# Fitting a minibinder to a methionine-rich surface

Methionine side chains are greasy and flexible, so a surface rich in them offers plenty to bury but little fixed shape to grip. That is the problem posed by this site on a PTS EIIB type-4 domain-containing protein from Bacillota. All structures and binding outcomes here are predictions, with no experimental measurements behind them.

Target sequence: MAIVMVRVDERLIHGQMALAWLRQYNVDTVIVIDDESANDMMKTMLLQMAVSGTIKCIVTTLANAKGVIEANKNKNLFLCTKLPAVFLELLKQGVAIPQINIGGIYSTPGRTPYYKTIFLDDAIKRDILALEQYPVKVEYRVVPGDTEIDIISELKKKAK

Starting 64-residue minibinder: QDDVSPFLDFSPDELAEKLAQFARQYRALRAAGGGSAAGRRFLRRFLRVARRFFRLYLRKRREQ

Modelled complex:
Amino acid sequence: MAIVMVRVDERLIHGQMALAWLRQYNVDTVIVIDDESANDMMKTMLLQMAVSGTIKCIVTTLANAKGVIEANKNKNLFLCTKLPAVFLELLKQGVAIPQINIGGIYSTPGRTPYYKTIFLDDAIKRDILALEQYPVKVEYRVVPGDTEIDIISELKKKAK
Amino acid sequence: QDDVSPFLDFSPDELAEKLAQFARQYRALRAAGGGSAAGRRFLRRFLRVARRFFRLYLRKRREQ
Repeated sequence: MAIVMVRVDERLIHGQMALAWLRQYNVDTVIVIDDESANDMMKTMLLQMAVSGTIKCIVTTLANAKGVIEANKNKNLFLCTKLPAVFLELLKQGVAIPQINIGGIYSTPGRTPYYKTIFLDDAIKRDILALEQYPVKVEYRVVPGDTEIDIISELKKKAK
Repeated sequence: QDDVSPFLDFSPDELAEKLAQFARQYRALRAAGGGSAAGRRFLRRFLRVARRFFRLYLRKRREQ
């Protein structure tokens, strides 16, 4: 299975920033895992259009995600989802993910700012911390060239 | 959530390329689904999104 990178971004695929990630990791196929988008043909089409014409974009539900990953195991896969709970569930299902980028979780009522693009409530923080149970590196970067920040270690410091 | 939010950082030239994609997809959807009520409802939604996209393009062009 060739998952080269995965990213949590509540805006999913947006702007030239998302394309920079796809180029950095030589991505063949993007898998967007989001039930709302997968069940809406217009949202699916817009996500597919936001990706470069040479890169395939599959938009799928969480329920179907493992099967879609398996069907594309011979490709360089980039996975994207809105919130870390989705990758936590895939890890529970036995999908091997070597590294997770926490890139954008945005301001809404009830969330506390932690980084420029990261606003968390207790539930999302708990889901990020739970990723530590698995052999996966969890880091914060906005762009691929930024220095990786060990967000789990940083969240533990602030909890004290 | 903004229908066109994935495209907000694109240049006017990139948006023009995406508008051409909208035109091609509209023609294909009209040919396939224009005779049913469900198909017509989807086409009307599609045109609303395309108009928002075109307004984004015009705003970006003026900002150049």

Each round mutates the parent, the best binder so far, and is judged against it. Residues belong to the binder unless marked as the target's.

## Round 1

Q: Phe22, in helix 1, rests against target Leu46 and Met49. What does F22L do to affinity?

A: It raises predicted affinity, and the mutation is kept. Leu22 contacts only target Met49, so a smaller hydrophobic side chain may simply fit more comfortably.

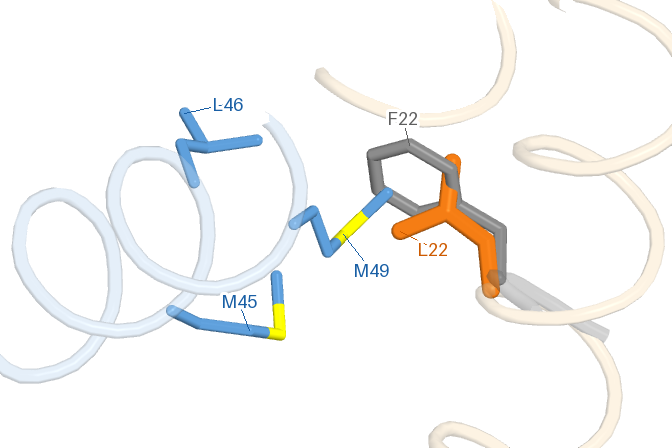
F22L near target Met45, Leu46 and Met49, with the old side chain gray, the new one orange and target residues blue. Only one of the repeated predictions is pictured each time, with dashes for its possible hydrogen bonds; the discussion ignores those that don't recur across predictions.

## Round 2

Q: Loop residue Leu8 has no steady contact with the target. Does L8E make a better or a worse binder?

A: A better one, by prediction, and it becomes the parent. Glu8 makes no steady contact either; perhaps a charged side chain suits an exposed position.

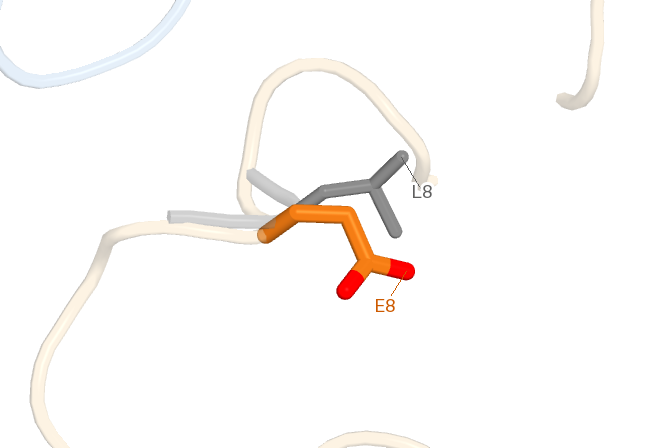
L8E, with no target residue close enough to draw.

## Round 3

Q: Loop residue Phe7 lies against target Leu46, Met49 and Ala50. Arg45, in helix 2, forms a salt bridge with target Asp40 and touches target Met42. What happens with F7T and R45W?

A: Predicted binding gets much weaker, so the parent stays. No reliable pose emerges. Losing the ring, the salt bridge or both could be responsible.

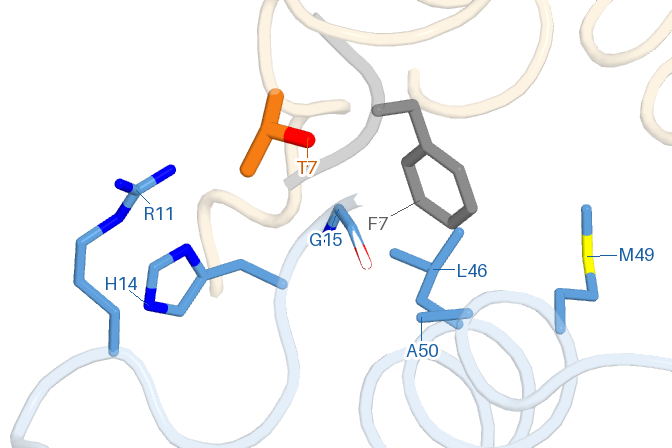
F7T laid onto the parent's pose, near target Leu46, Met49 and Ala50.

## Round 4

Q: What does R45F alone do, replacing the arginine that meets target Asp40 and Met42?

A: It sharply lowers predicted affinity and is dropped. The binder cannot be placed with confidence. Phenylalanine could cover a methionine but cannot pair with aspartate, which suggests the charge matters.

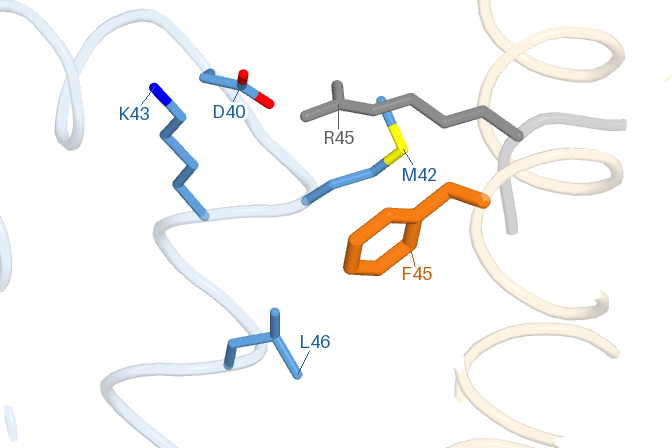
R45F near target Asp40 and Met42.

## Round 5

Q: In helix 1, Gln25 touches target Met45, while Leu19 and Tyr26 lack steady target contacts. Is the binder better or worse with L19I, Q25K and Y26R?

A: Better, as modelled, and all three carry forward. Lys25 reaches target Met45 and Met49, although binder Val49 loses target Leu46. Lysine's long hydrocarbon stem may help, but its contribution is not isolated.

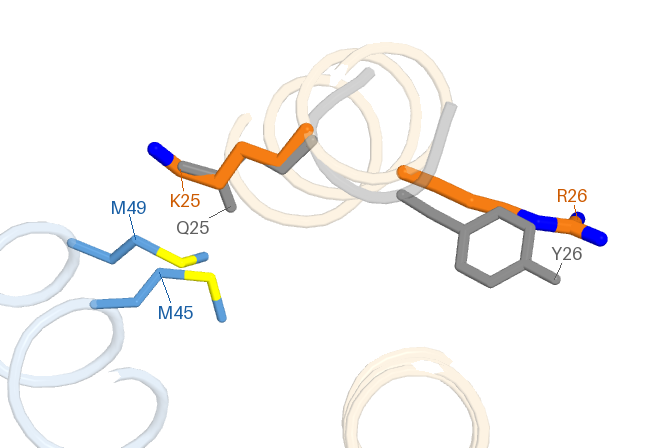
Q25K and Y26R, with target Met45 and Met49.

## Round 6

Q: Loop residue Asp2 grazes target Met42, and Phe42 in helix 2 covers target Met41 and Met42. How does binding respond to D2V and F42Q?

A: It is predicted to weaken greatly, and neither is kept. Val2 contacts target Met42, Lys43 and Leu46, while Gln42 retains only target Met41. Losing aromatic cover probably outweighs the added loop contacts.

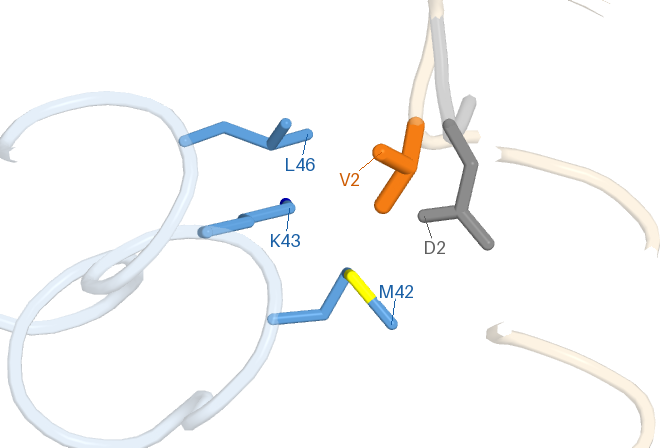
D2V near target Met42, Lys43 and Leu46.

## Round 7

Q: Loop residue Ser5 brushes target Arg11. Lys18, in helix 1, lies against target Met49 and hydrogen-bonds to its backbone. What do S5E and K18H do to affinity?

A: They lower computed affinity steeply, so the parent stands. Glu5 still only brushes target Arg11. His18 keeps the packing but loses the hydrogen bond, a plausible cost of its shorter reach.

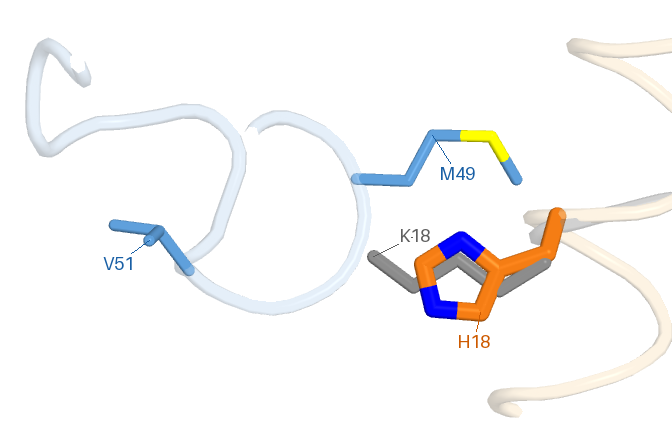
K18H near target Met49 and Val51.

## Round 8

Q: Loop residues Gln1 and Val4 make no lasting target contact. Do Q1S and V4I give a better or a worse binder?

A: A better predicted binder, which becomes the parent. Ser1 remains free of steady contact, and Ile4 just reaches target Leu46. So light a touch hardly explains the gain.

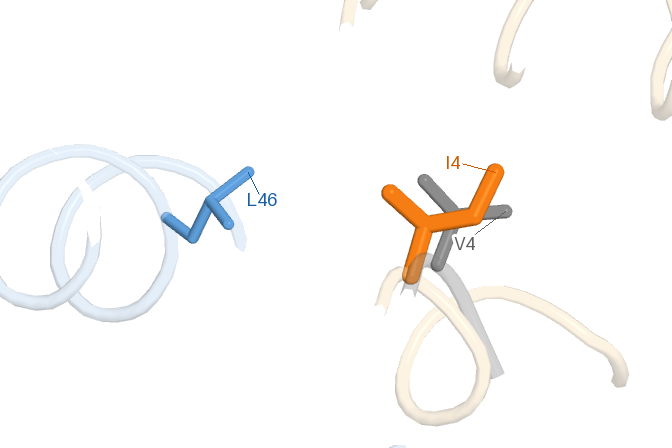
V4I near target Leu46.

## Round 9

Q: Loop residue Phe10 meets target Gly15, Leu22 meets target Met49, and Phe46 in helix 2 spans target Met42 and Met45. What happens with F10L, L22V and F46V?

A: Modelled binding gets far weaker, and the set is discarded. Leu10 only skims target Gln16, Val22 keeps target Met49, and Val46 loses target Met45. Three smaller side chains probably leave the interface underfilled.

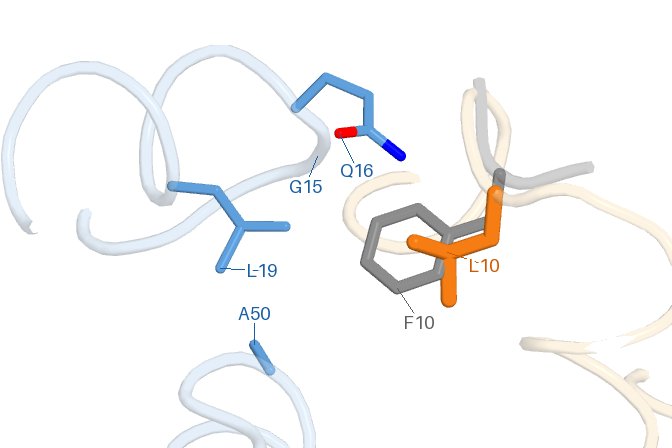
F10L near target Gly15 and Gln16.

## Round 10

Q: Loop residue Asp9 contacts target Gly15 and Gln16, hydrogen-bonding to the latter's backbone. Phe7 covers target Leu46, Met49 and Ala50, and Arg45 pairs with target Asp40. How do F7L, D9E and R45V affect affinity?

A: Predicted affinity falls sharply, leaving the parent in place. There is no trustworthy pose. Removing the salt bridge may be enough, as round 4 suggests, though the loop mutations could contribute.

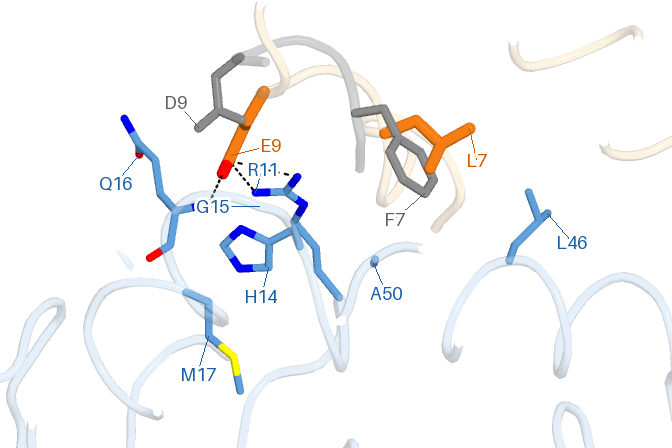
D9E and F7L near target Gly15, Gln16, Leu46 and Ala50.

## Round 11

Q: Asp9 and helix 1's Glu14 both hydrogen-bond to target Gln16, while helix 2's Phe53 leans on target Leu46 and Met49. Do D9Y, E14Y and F53M make the binder better or worse?

A: Much worse, by prediction, and none is retained. The bound arrangement is uncertain. Bulky tyrosines may disrupt the polar contacts, and methionine may not replace the ring's packing.

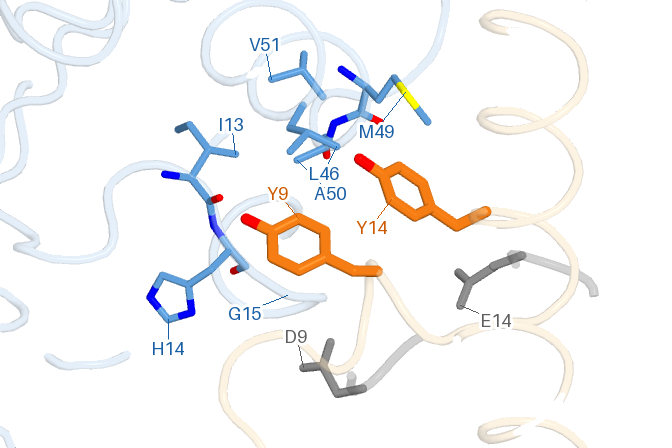
D9Y and E14Y laid onto the parent's pose, near target His14, Gly15 and Met49.

## Round 12

Q: Loop residue Asp3 grazes target Leu46, Leu22 touches target Met49, and Arg45 meets target Asp40 and Met42. What happens with D3L, L22I and R45E?

A: Computed binding weakens greatly, so the parent stays. Leu3 contacts target Lys43 and Leu46, and Ile22 and Glu45 keep their methionine contacts. However, Glu45 sits near the like charge of target Asp40, a likely source of repulsion. Asp9 also loses its packing against target Gln16, and Phe53 against target Met49.

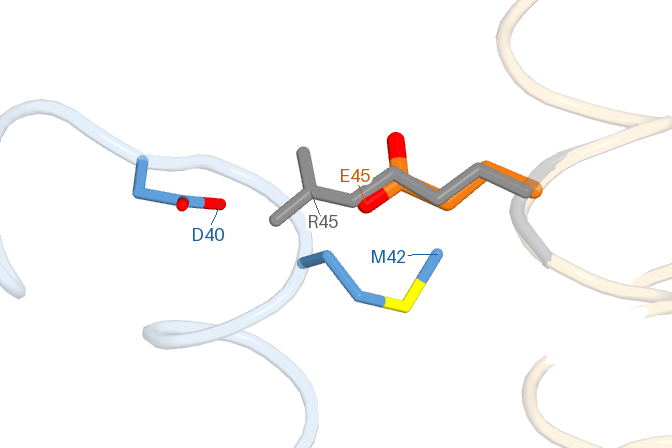
R45E near target Asp40 and Met42.

## Round 13

Q: Phe10 rests on target Gly15. What does F10Q do to affinity?

A: It lowers predicted affinity and is not kept. Gln10 finds no steady partner, although Leu22 gains target Met45. A flat ring probably covers glycine's exposed backbone better than a flexible polar side chain does.

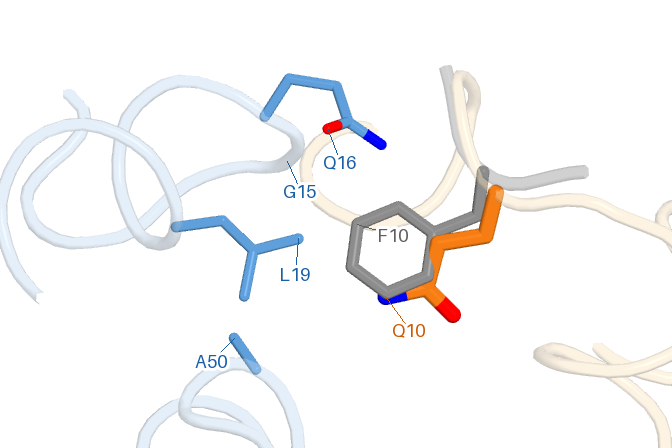
F10Q near target Gly15, Gln16, Leu19 and Ala50.

## Round 14

Q: Asp9 and Glu14 each hydrogen-bond to target Gln16. Is the binder better or worse with D9Y and E14D?

A: Far worse, as modelled, and both are dropped. No dependable pose results. Tyr9 is a suspect shared with round 11, but the shorter Asp14 might also miss its partner.

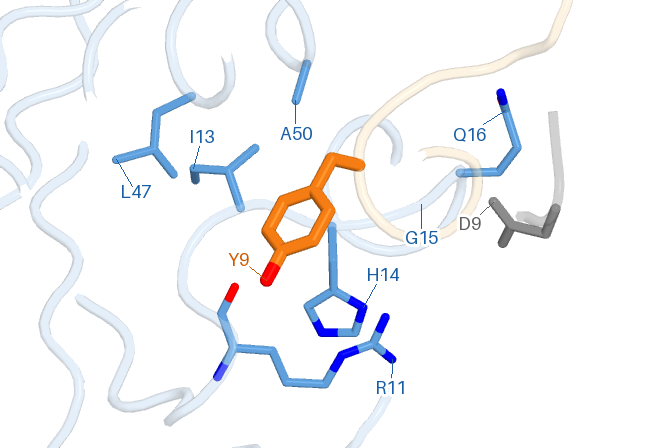
D9Y laid onto the parent's pose, near target His14, Gly15 and Gln16.

## Round 15

Q: Ser5 skims target Arg11, Phe7 contacts target Leu46, Met49 and Ala50, and Phe10 covers target Gly15. What happens with S5D, F7I and F10Q?

A: Binding is predicted to be much weaker, and the parent remains. The binder's placement is unreliable. F10Q alone costs less, so the other mutations probably add harm, perhaps through loss of the Phe7 ring.

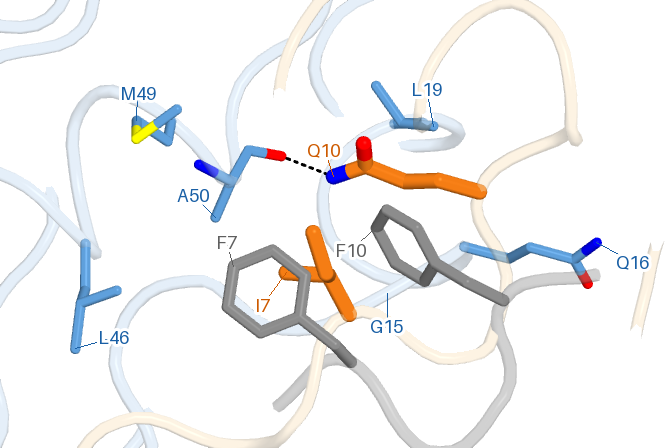
F10Q and F7I near target Gly15, Leu46, Met49 and Ala50.

## Round 16

Q: Phe42 lies across target Met41 and Met42. How does F42H affect affinity?

A: It lowers computed affinity and is set aside. His42 only grazes target Met41, while Leu22 picks up target Met45. Histidine's smaller, more polar ring seems a poorer match for methionine.

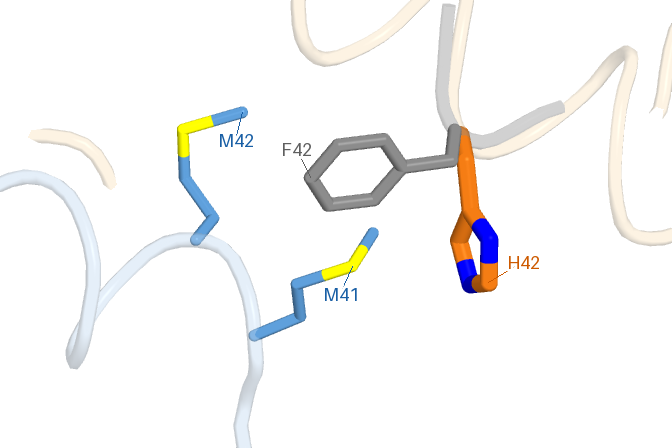
F42H near target Met41 and Met42.

## Round 17

Q: Phe46 sits against target Met42 and Met45. Does F46M give a better or a worse binder?

A: A far worse one, by prediction, so the parent is retained. No pose is convincing. Hydrophobicity alone seems insufficient here; the target's flexible methionines may need a broad, rigid ring to settle against.

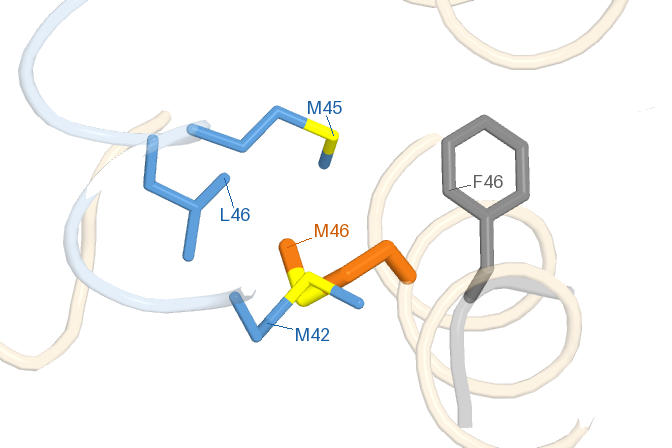
F46M laid onto the parent's pose, near target Met42, Met45 and Leu46.

## What the target wants

The best design is the parent from round 8, carrying Q1S, V4I, L8E, L19I, F22L, Q25K and Y26R. It is predicted to bind far better than the start, with a confidently modelled interface.

Final sequence: SDDISPFEDFSPDELAEKIAQLARKRRALRAAGGGSAAGRRFLRRFLRVARRFFRLYLRKRREQ

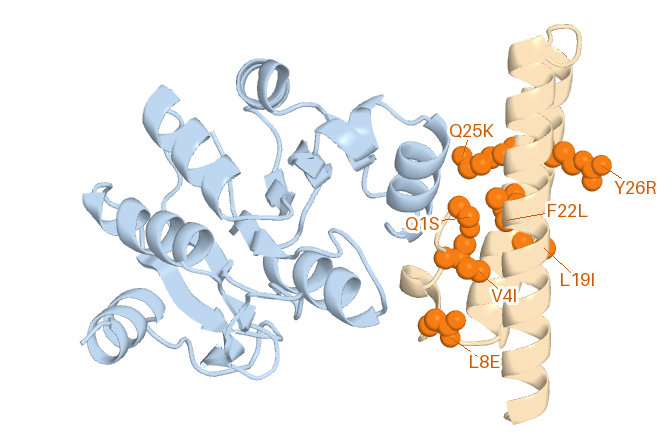
The final complex, with the target pale blue, the binder pale orange and side chains that differ from the start as orange spheres.

The predictions favor phenylalanines against the target's methionine-rich helical surface: Phe42 over target Met41 and Met42, and Phe46 over target Met42 and Met45. Phe7 and Phe53 cover target Leu46 and Met49, though neither is tested alone. Bigger is not always preferred, since leucine outperforms phenylalanine at binder position 22. Nearby, Lys25 spans target Met45 and Met49.

Around this core, the predictions favor Arg45 beside target Asp40 and Phe10 over target Gly15. On evidence from combined mutations only, they also favor keeping the hydrogen bonds from Asp9 and Glu14 to target Gln16, and from Lys18 to the backbone of target Met49. The changes to avoid are trading the retained interface rings for smaller, polar or flexible side chains, crowding target Gln16, and placing a neutral or negative residue opposite target Asp40.